# Design review: a minibinder against a DUF4398 domain-containing protein

The starting design was a 74-residue minibinder that laid two helices against a largely helical face of its target, a DUF4398 domain-containing protein from a Gemmatimonadota bacterium. All structures and binding changes here came from computational prediction, not from experiments.

Target sequence: MPLKPTGHMTRWLVTAAIVAVACSGSPIMTHEQLESEMRHLRSLDAEAQLLQDVVAAHHSKSRFTREHARYLQRSAHEHAHSLAQARSVPGDEAELERVRAAATRLEERFVALVIEMQ

Starting binder sequence: DDEDDKKEPKQFLEVLKNKLKKPKKKKGLNKEEVKLIKAKVADILSRWKNKFGPDFTDDKELWEEVEEFLEELN

Backbone model:
């Protein structure tokens, strides 16, 4: 099993959802995976709030701030896209839909932030 | 715009530092929320330092300030 090169860049470039998509064509998410996904979405939402605070306080036009917002918007889009393709175990359909809605709202939040910074 | 470009990196860092200071108006945040904000500030600063060298090329003081703050967050 040593064929896995552990190049971990997923903390801010690639999400756990992308790794799950690589494992199957139509992934079934367990309850634990849905909870993990929601935690990750809350983590991204906290970052969206930080960027929104930067914009509100200082009207940042730095190249890093704009590029970071675009990077996060792409990440949120990948989360929403992956969740749209996913299925849940029986009994978790409502939870999957709640996680999907959170991802969509987060993507919309980053889109709005990216537009505001341009 | 040139002046804004140089001021903005320092202002960006200051905003992030202020999110982690203990202000008298910080009630309503529980410990889990504070931990999350701290982690995201560290992630943002690490990405900035590692991926956006142009902000630091002519401002080594800023680089050192970011590094010092990241050590405090650990």

Binder residues Phe12 and Val15 on helix 1, and Val41, Ile44, Trp48 and Phe52 on helix 2, covered a hydrophobic patch formed by target Leu50, Val54 and Phe64. Around it, binder Lys19 and Lys40 made salt bridges with target Asp53 and Glu47, respectively, while binder Arg47 lay against target Phe64, His68 and Tyr71.

## Trial 1: Asp5Glu

Asp5Glu left predicted binding about the same, and the starting design remained the current lead. The position lay in the binder's N-terminal loop, where neither acid made a lasting contact with the target. Binder Glu8 stopped resting against target Lys61, at no evident cost.

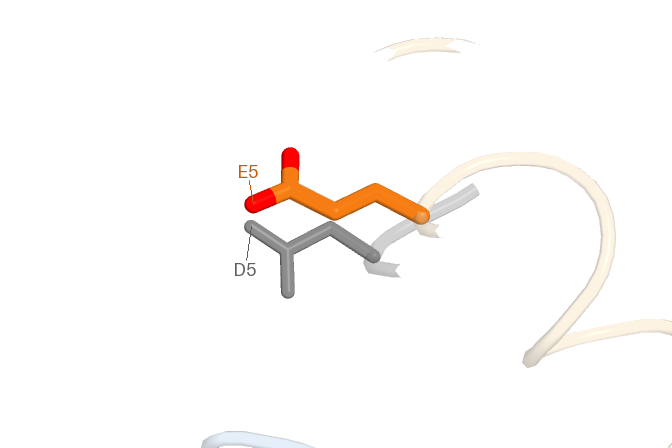
Asp5Glu, with no target residue near enough to draw; close-ups show the old side chain in gray, the new one in orange and target residues in blue. Throughout, dashed lines are the polar contacts of just the one model drawn; some don't hold up in repeat predictions, and the text doesn't count them.

## Trial 2: Leu16Ile/Ile44Val

Leu16Ile/Ile44Val gave a poorer predicted binder and was dropped. On helix 1, Leu16 had only grazed target Leu50, whereas Ile44 on helix 2 had sat against target Glu47, Leu50 and Phe64. The variant could not be placed reliably on the target. Branching near the backbone at position 16 or a gap left at 44 may have spoiled the fit, but the two were not separated.

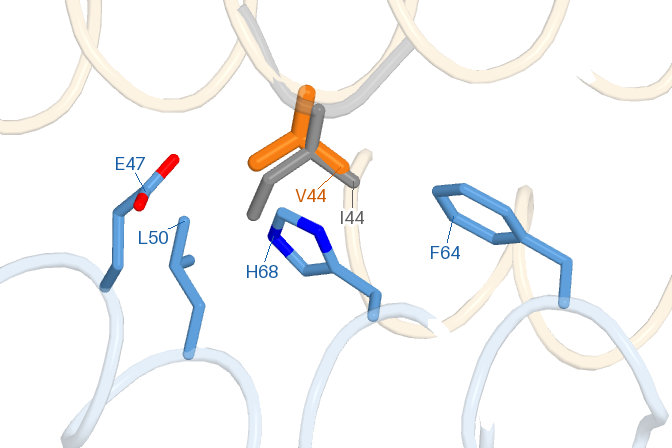
Ile44Val beside target Glu47, Leu50, Phe64 and His68.

## Trial 3: Val41Ile/Phe52Ile

With Val41Ile/Phe52Ile, the modelled interaction got weaker, so neither edit was kept. On helix 2, Val41 had covered target Leu50, and Phe52 had met target Arg63, Phe64 and Glu67. No dependable arrangement emerged for the variant. Losing a flat ring beside target Phe64 is a plausible cause, as is crowding at binder position 41.

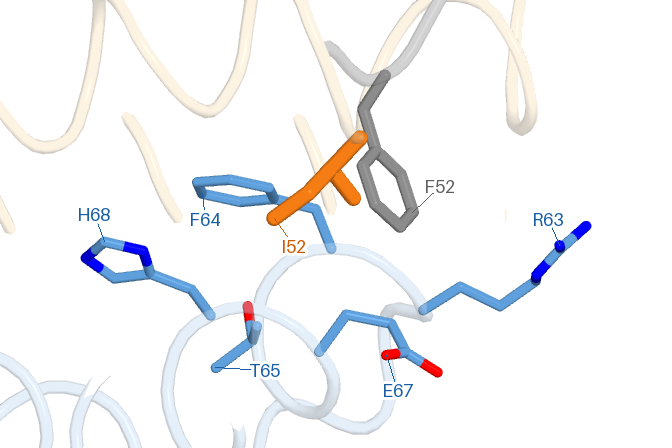
Phe52Ile laid onto the earlier design's pose, near target Arg63, Phe64 and Glu67.

## Trial 4: Val15Leu/Lys19Ile

Val15Leu/Lys19Ile was predicted to bind about as tightly as the current lead and was not adopted. On helix 1, Leu15 kept valine's contact with target Val54 and also reached target Ala57 and His59. Binder Ile19 touched target Leu50 and Asp53 but could not form lysine's salt bridge. Extra nonpolar contact may have offset the lost charge pair.

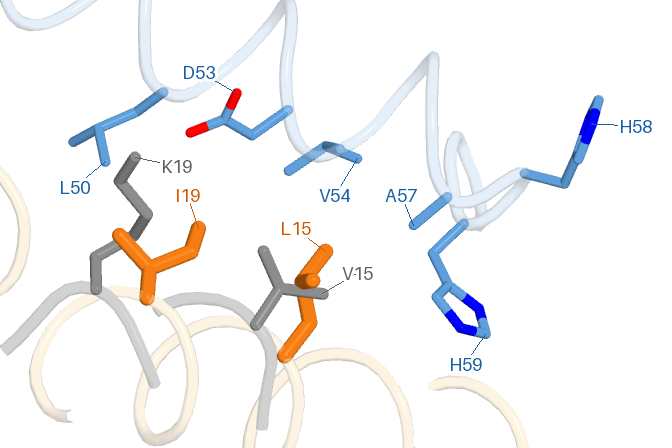
Val15Leu/Lys19Ile with target Leu50, Asp53, Val54, Ala57 and His59.

## Trial 5: Glu8Ala/Ile44Thr

Glu8Ala/Ile44Thr was predicted to boost binding and became the current lead. Glu8 on helix 1 had lain against target Ser60 and Lys61, hydrogen-bonding to the target backbone at Lys61 and Ser62; alanine simply rested on Ser62. Binder Thr44 retained only target Phe64 among isoleucine's three partners.

Contacts were mostly lost, so they do not explain the gain. Alanine favors helices and avoids the cost of stripping water from a charge, which may have helped, but neither edit was tested alone.

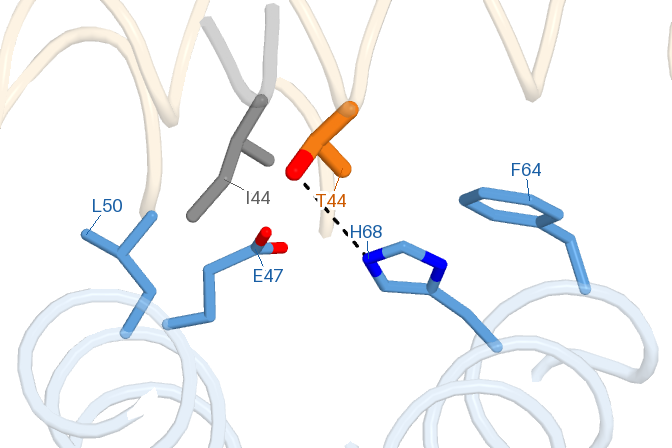
Ile44Thr among target Glu47, Leu50, Phe64 and His68.

## Trial 6: Phe12Leu

Phe12Leu made a better predicted binder and was carried forward. From helix 1, leucine touched target Val54 and Phe64, just as phenylalanine had. Binder Val15 exchanged target Asp53 for Ala57, and binder Lys40 gained target Ala46, although binder Asp43 drew near the like-charged target Glu47. The smaller side chain probably let the helices settle more comfortably while keeping the hydrophobic patch covered.

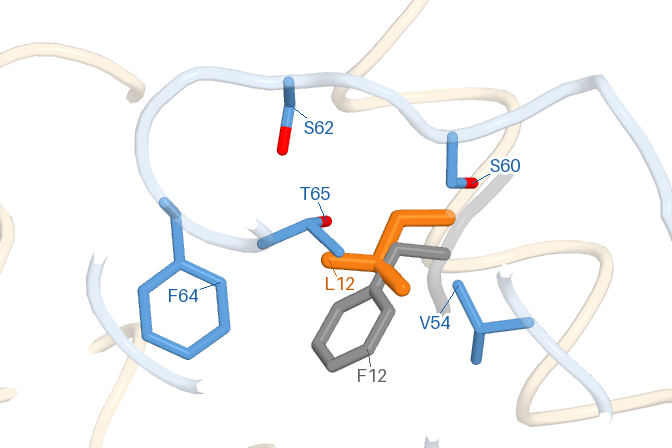
Phe12Leu with target Val54, Ser60, Ser62, Phe64 and Thr65.

## Trial 7: Leu36Phe

Leu36Phe was predicted to diminish binding and was discarded. Leucine on helix 2 had rested on target Ala46, whereas the ring lay against target Arg42 instead. This suggests that a compact aliphatic side chain suited the small alanine surface better.

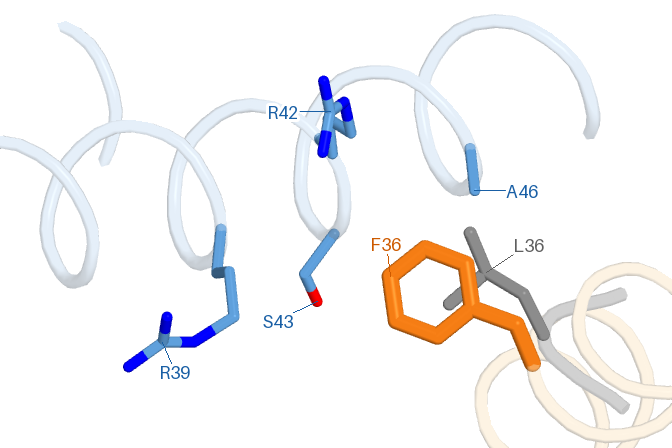
Leu36Phe near target Arg39, Arg42, Ser43 and Ala46.

## Trial 8: Asp2Glu/Trp48Leu

After Asp2Glu/Trp48Leu, the design was predicted to bind more weakly, and the current lead stood. Binder loop position 2 had no persistent target contact with either acid. Trp48 on helix 2 had leaned on target Phe64; leucine touched target Arg63, Phe64 and Glu67, but with the binder sitting differently. Loss of the broad indole ring is the likelier cause, though it was not isolated.

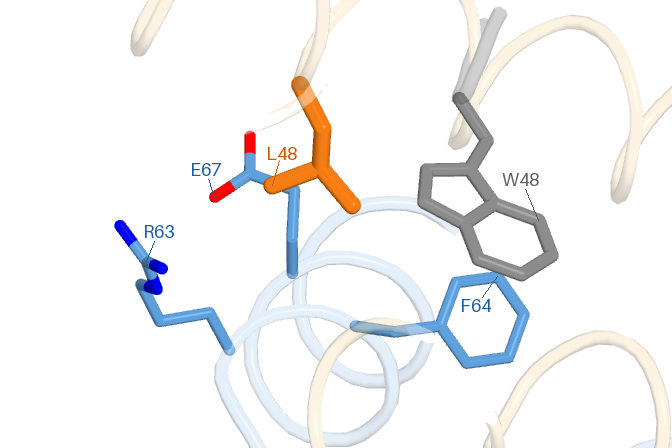
Trp48Leu with target Arg63, Phe64 and Glu67, the old binder laid onto the new pose.

## Trial 9: Asp5Glu

Asp5Glu, now made on the current lead, left the modelled interaction essentially unchanged and was not retained. Aspartate had made no lasting contact, while the longer glutamate brushed target Lys61, Arg63 and Arg66. The charges were complementary, but such glancing contact from a loop probably contributed little.

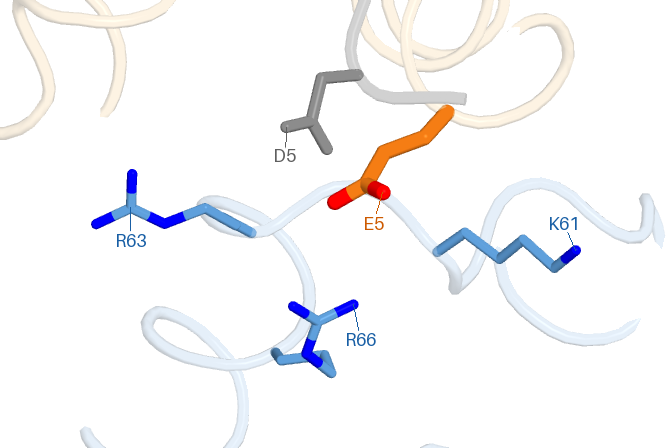
Asp5Glu near target Lys61, Arg63 and Arg66.

## Trial 10: Gln11His/Arg47His

Gln11His/Arg47His produced a far poorer predicted binder and was set aside. Gln11 on helix 1 had skimmed target His59 and Ser60. Arg47 on helix 2 had lain on target Tyr71, close to the positive charge of target Arg74. The variant's placement was too uncertain to assign contacts. Histidine at 47 may have lacked the reach or nonpolar surface to cover the tyrosine, but either edit could be responsible.

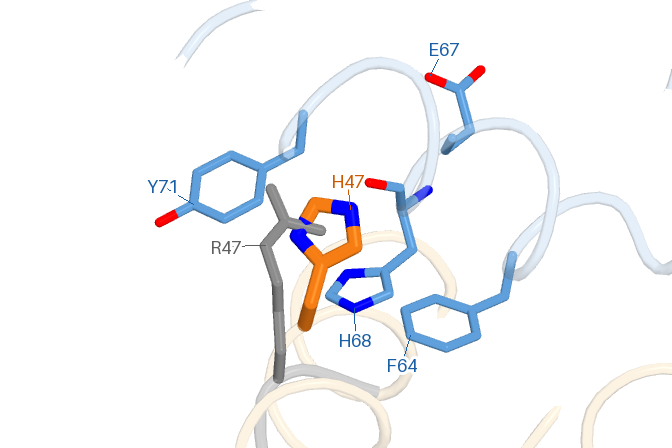
Arg47His laid onto the earlier design's pose, with target Phe64, Glu67, His68 and Tyr71.

## Trial 11: Leu16Met/Phe52Met

Leu16Met/Phe52Met weakened the modelled interaction and went no further. Both methionines kept their predecessors' partners: target Leu50 for position 16, and target Arg63, Phe64 and Glu67 for position 52. Elsewhere, binder Arg47 gained a hydrogen bond to target His68, while the contacts with target Ala46 and Ala57 acquired in trial 6 disappeared. Flexible methionines may have held the interface less precisely, though the contacts give no clear answer.

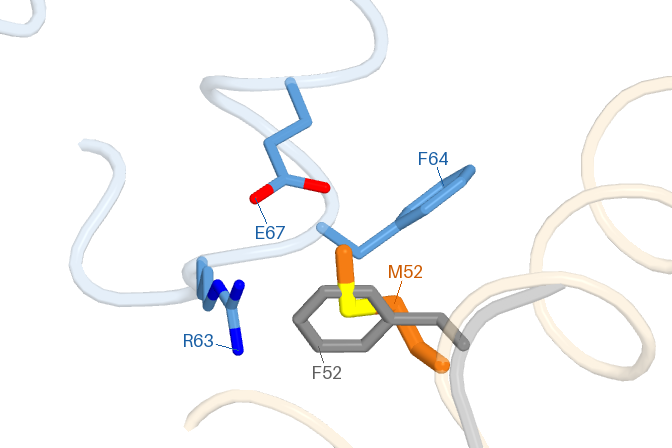
Phe52Met with target Arg63, Phe64 and Glu67, the old binder overlaid on the new pose.

## Trial 12: Trp48Met/Phe52Ala

Trp48Met/Phe52Ala was predicted to bind much more weakly and was rejected. Both binder rings had pressed on target Phe64, with Phe52 also reaching target Arg63 and Glu67. Without them, no reliable complex was obtained. Removing so much aromatic surface at once probably dismantled the anchor at this end of helix 2.

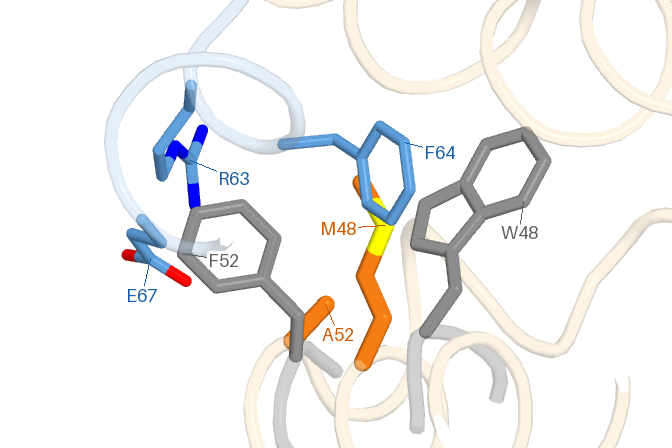
Trp48Met/Phe52Ala beside target Arg63, Phe64 and Glu67.

## Trial 13: Phe52Tyr/Asn74Pro

With Phe52Tyr/Asn74Pro, the modelled interaction got far weaker, leaving the current lead in place. Binder Tyr52 kept target Arg63 and Phe64 but lost Glu67. Position 74, at the binder's C-terminus, had no stable target contact before or after. The added hydroxyl may have been poorly accommodated at the interface, although an indirect effect of proline cannot be excluded.

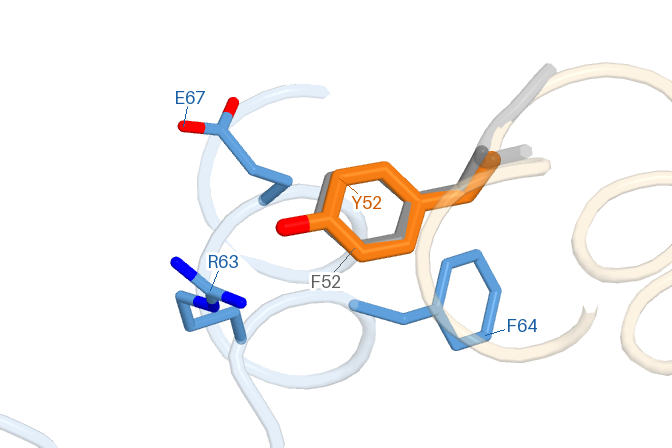
Phe52Tyr beside target Arg63, Phe64 and Glu67.

## Trial 14: Leu12Ile/Phe52Tyr

Leu12Ile/Phe52Tyr was predicted to diminish binding sharply and was not kept. Binder Leu12 had bridged target Val54 and Phe64, and binder Phe52 had met target Arg63, Phe64 and Glu67. The variant had no trustworthy placement. A second large loss involving Tyr52 added to the suspicion against it, but isoleucine's different branching could also have disturbed helix 1.

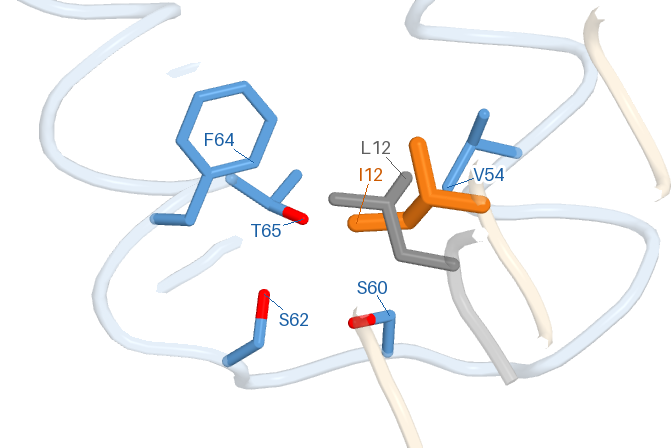
Leu12Ile with target Val54, Ser60, Ser62, Phe64 and Thr65.

## Trial 15: Gln11Ala

Gln11Ala yielded a poorer predicted binder, so glutamine stayed. Its faint contact with target His59 and Ser60 vanished with alanine, while binder Arg47 gained packing and a hydrogen bond with target His68. These changes do not readily explain the loss, but position 11 evidently mattered despite its marginal contact.

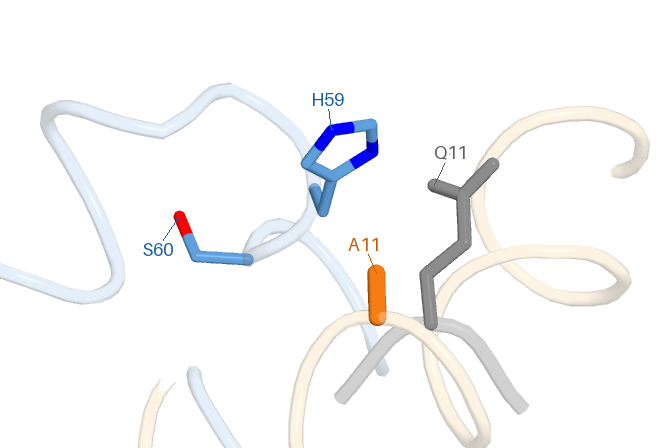
Gln11Ala near target His59 and Ser60.

## Trial 16: Val15Thr/Thr44Ala

Val15Thr/Thr44Ala greatly weakened the modelled interaction and was dropped. Binder Val15 had covered target Val54 and Ala57, and binder Thr44 had touched target Phe64. How the variant sat could not be established. A hydroxyl facing a nonpolar patch at position 15 and reduced bulk at 44 are both plausible causes.

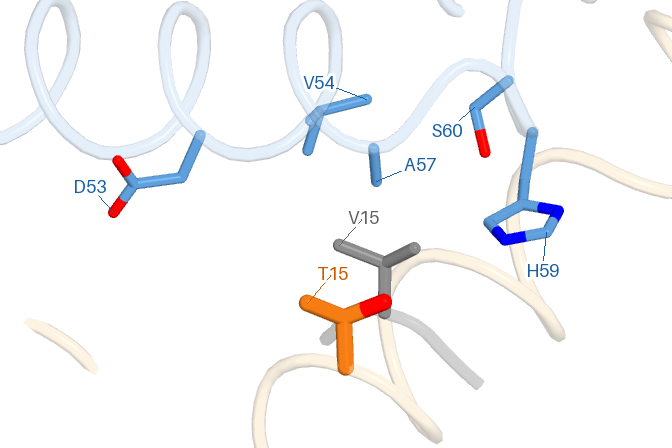
Val15Thr laid onto the earlier design's pose, near target Asp53, Val54 and Ala57.

## Trial 17: Gln11Gly/Arg47Phe

Gln11Gly/Arg47Phe was predicted to bind more tightly and became the current lead. Binder Phe47 lay against both His68 and Tyr71 of the target, where arginine had covered only Tyr71 and brought a positive charge near target Arg74. Binder Gly11 grazed target His58 in place of His59 and Ser60.

The binder also shifted. Its Asp5 formed a salt bridge with target Arg63, and its Ala8 moved from target Ser62 to Phe64. Meanwhile, its Leu12 left target Val54, and its Lys40 lost the salt bridge to target Glu47. Aromatic packing and relief of repulsion offer a reasonable explanation, but glycine may have enabled the shift, so the credit belongs to the pair.

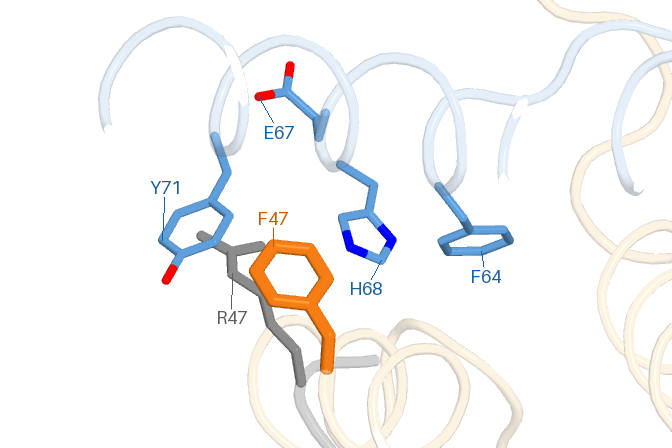
Arg47Phe with target Phe64, Glu67, His68 and Tyr71.

## Trial 18: Val15Gly/Trp48Leu

Val15Gly/Trp48Leu gave a much poorer predicted binder and was discarded. Binder Val15 had touched target Val54, Ala57 and His58, none of which glycine held. Binder Trp48 had rested on target Phe64 and hydrogen-bonded to target His68; leucine met target Phe64 and Glu67 without that bond. The binder adopted a different pose, perhaps because both helices had lost support together.

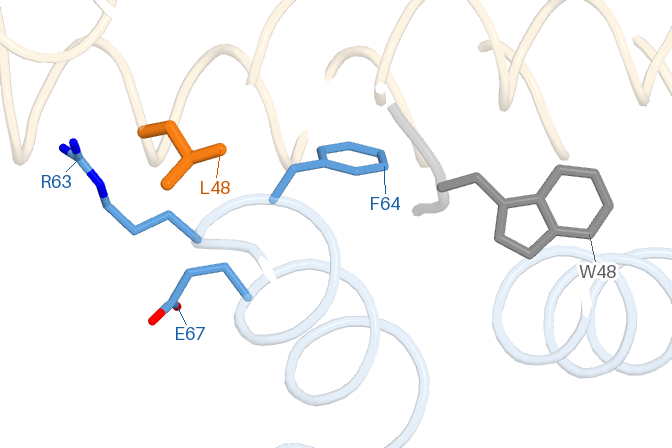
Trp48Leu near target Arg63, Phe64 and Glu67, with the old binder laid onto the new pose.

## Trial 19: Phe47Arg/Trp48Leu

With Phe47Arg/Trp48Leu, the design was predicted to bind far more weakly, and neither edit was retained. The restored binder arginine lost phenylalanine's contacts with target His68 and Tyr71 and again approached target Arg74. Binder Leu48 touched target Arg63, Phe64 and Glu67 but lacked tryptophan's hydrogen bond to target His68. As in every trial containing Trp48Leu, the binder sat differently, which suggests that tryptophan helped set its orientation.

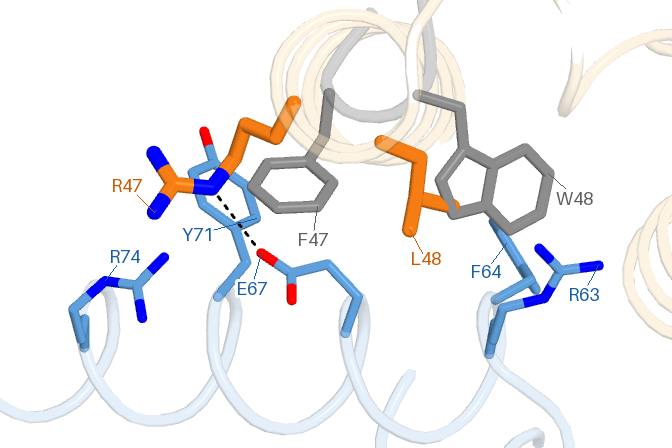
Phe47Arg/Trp48Leu with target Arg63, Phe64, Glu67, Tyr71 and Arg74, the old binder laid onto the new pose.

## The final design

The best design overall came from trial 17. It carried Glu8Ala/Gln11Gly/Phe12Leu/Ile44Thr/Arg47Phe and was a far better predicted binder than the start, with a confidently modelled interface.

Final binder sequence: DDEDDKKAPKGLLEVLKNKLKKPKKKKGLNKEEVKLIKAKVADTLSFWKNKFGPDFTDDKELWEEVEEFLEELN

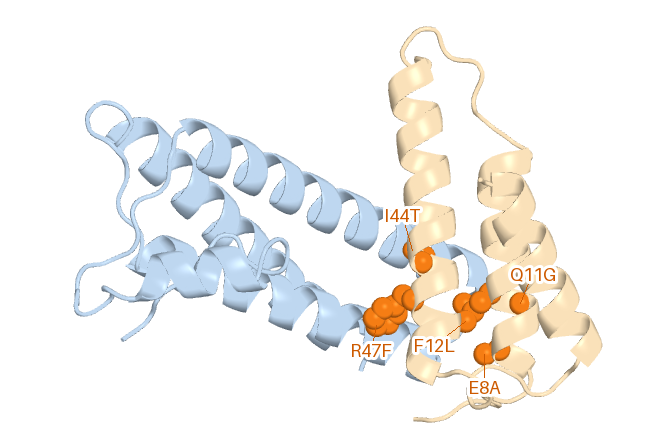
The whole final complex, with the target in pale blue, the binder in pale orange and side chains that differ from the start as orange spheres.

## What this target wants from a binder

The predictions favor a nonpolar enclosure around target Phe64, supplied in the final binder by Ala8, Pro9, Leu12, Trp48, Phe52 and Phe56. Leucine over phenylalanine at position 12 was the only gain traced to a single edit. Tryptophan at 48 and phenylalanine at 52 appear worth preserving, since every replacement lowered predicted binding, though always alongside another edit. Against target His68 and Tyr71, the predictions favor binder Phe47, introduced together with Gly11. Binder Thr44, which arrived with Ala8, also ended up against target His68.

Over target Leu50, Val54 and Ala57, the favored design placed medium-sized aliphatic side chains at binder positions 15, 16 and 41. Its rim was polar, with salt bridges from binder Asp5 to target Arg63 and from binder Lys19 to target Asp53, and a hydrogen bond from binder Lys40 to target Ser43. Individual salt bridges seemed negotiable when packing was gained elsewhere.

The predictions disfavor phenylalanine at binder position 36 and alanine at 11. On the less direct evidence of paired edits, they also argue against tyrosine at 52, loss of the rings at 48 and 52, glycine or threonine at 15, and histidine or a return to arginine at 47. Touching more target residues did not by itself strengthen predicted binding; the shape of the side chains around target Phe64 seemed to matter more.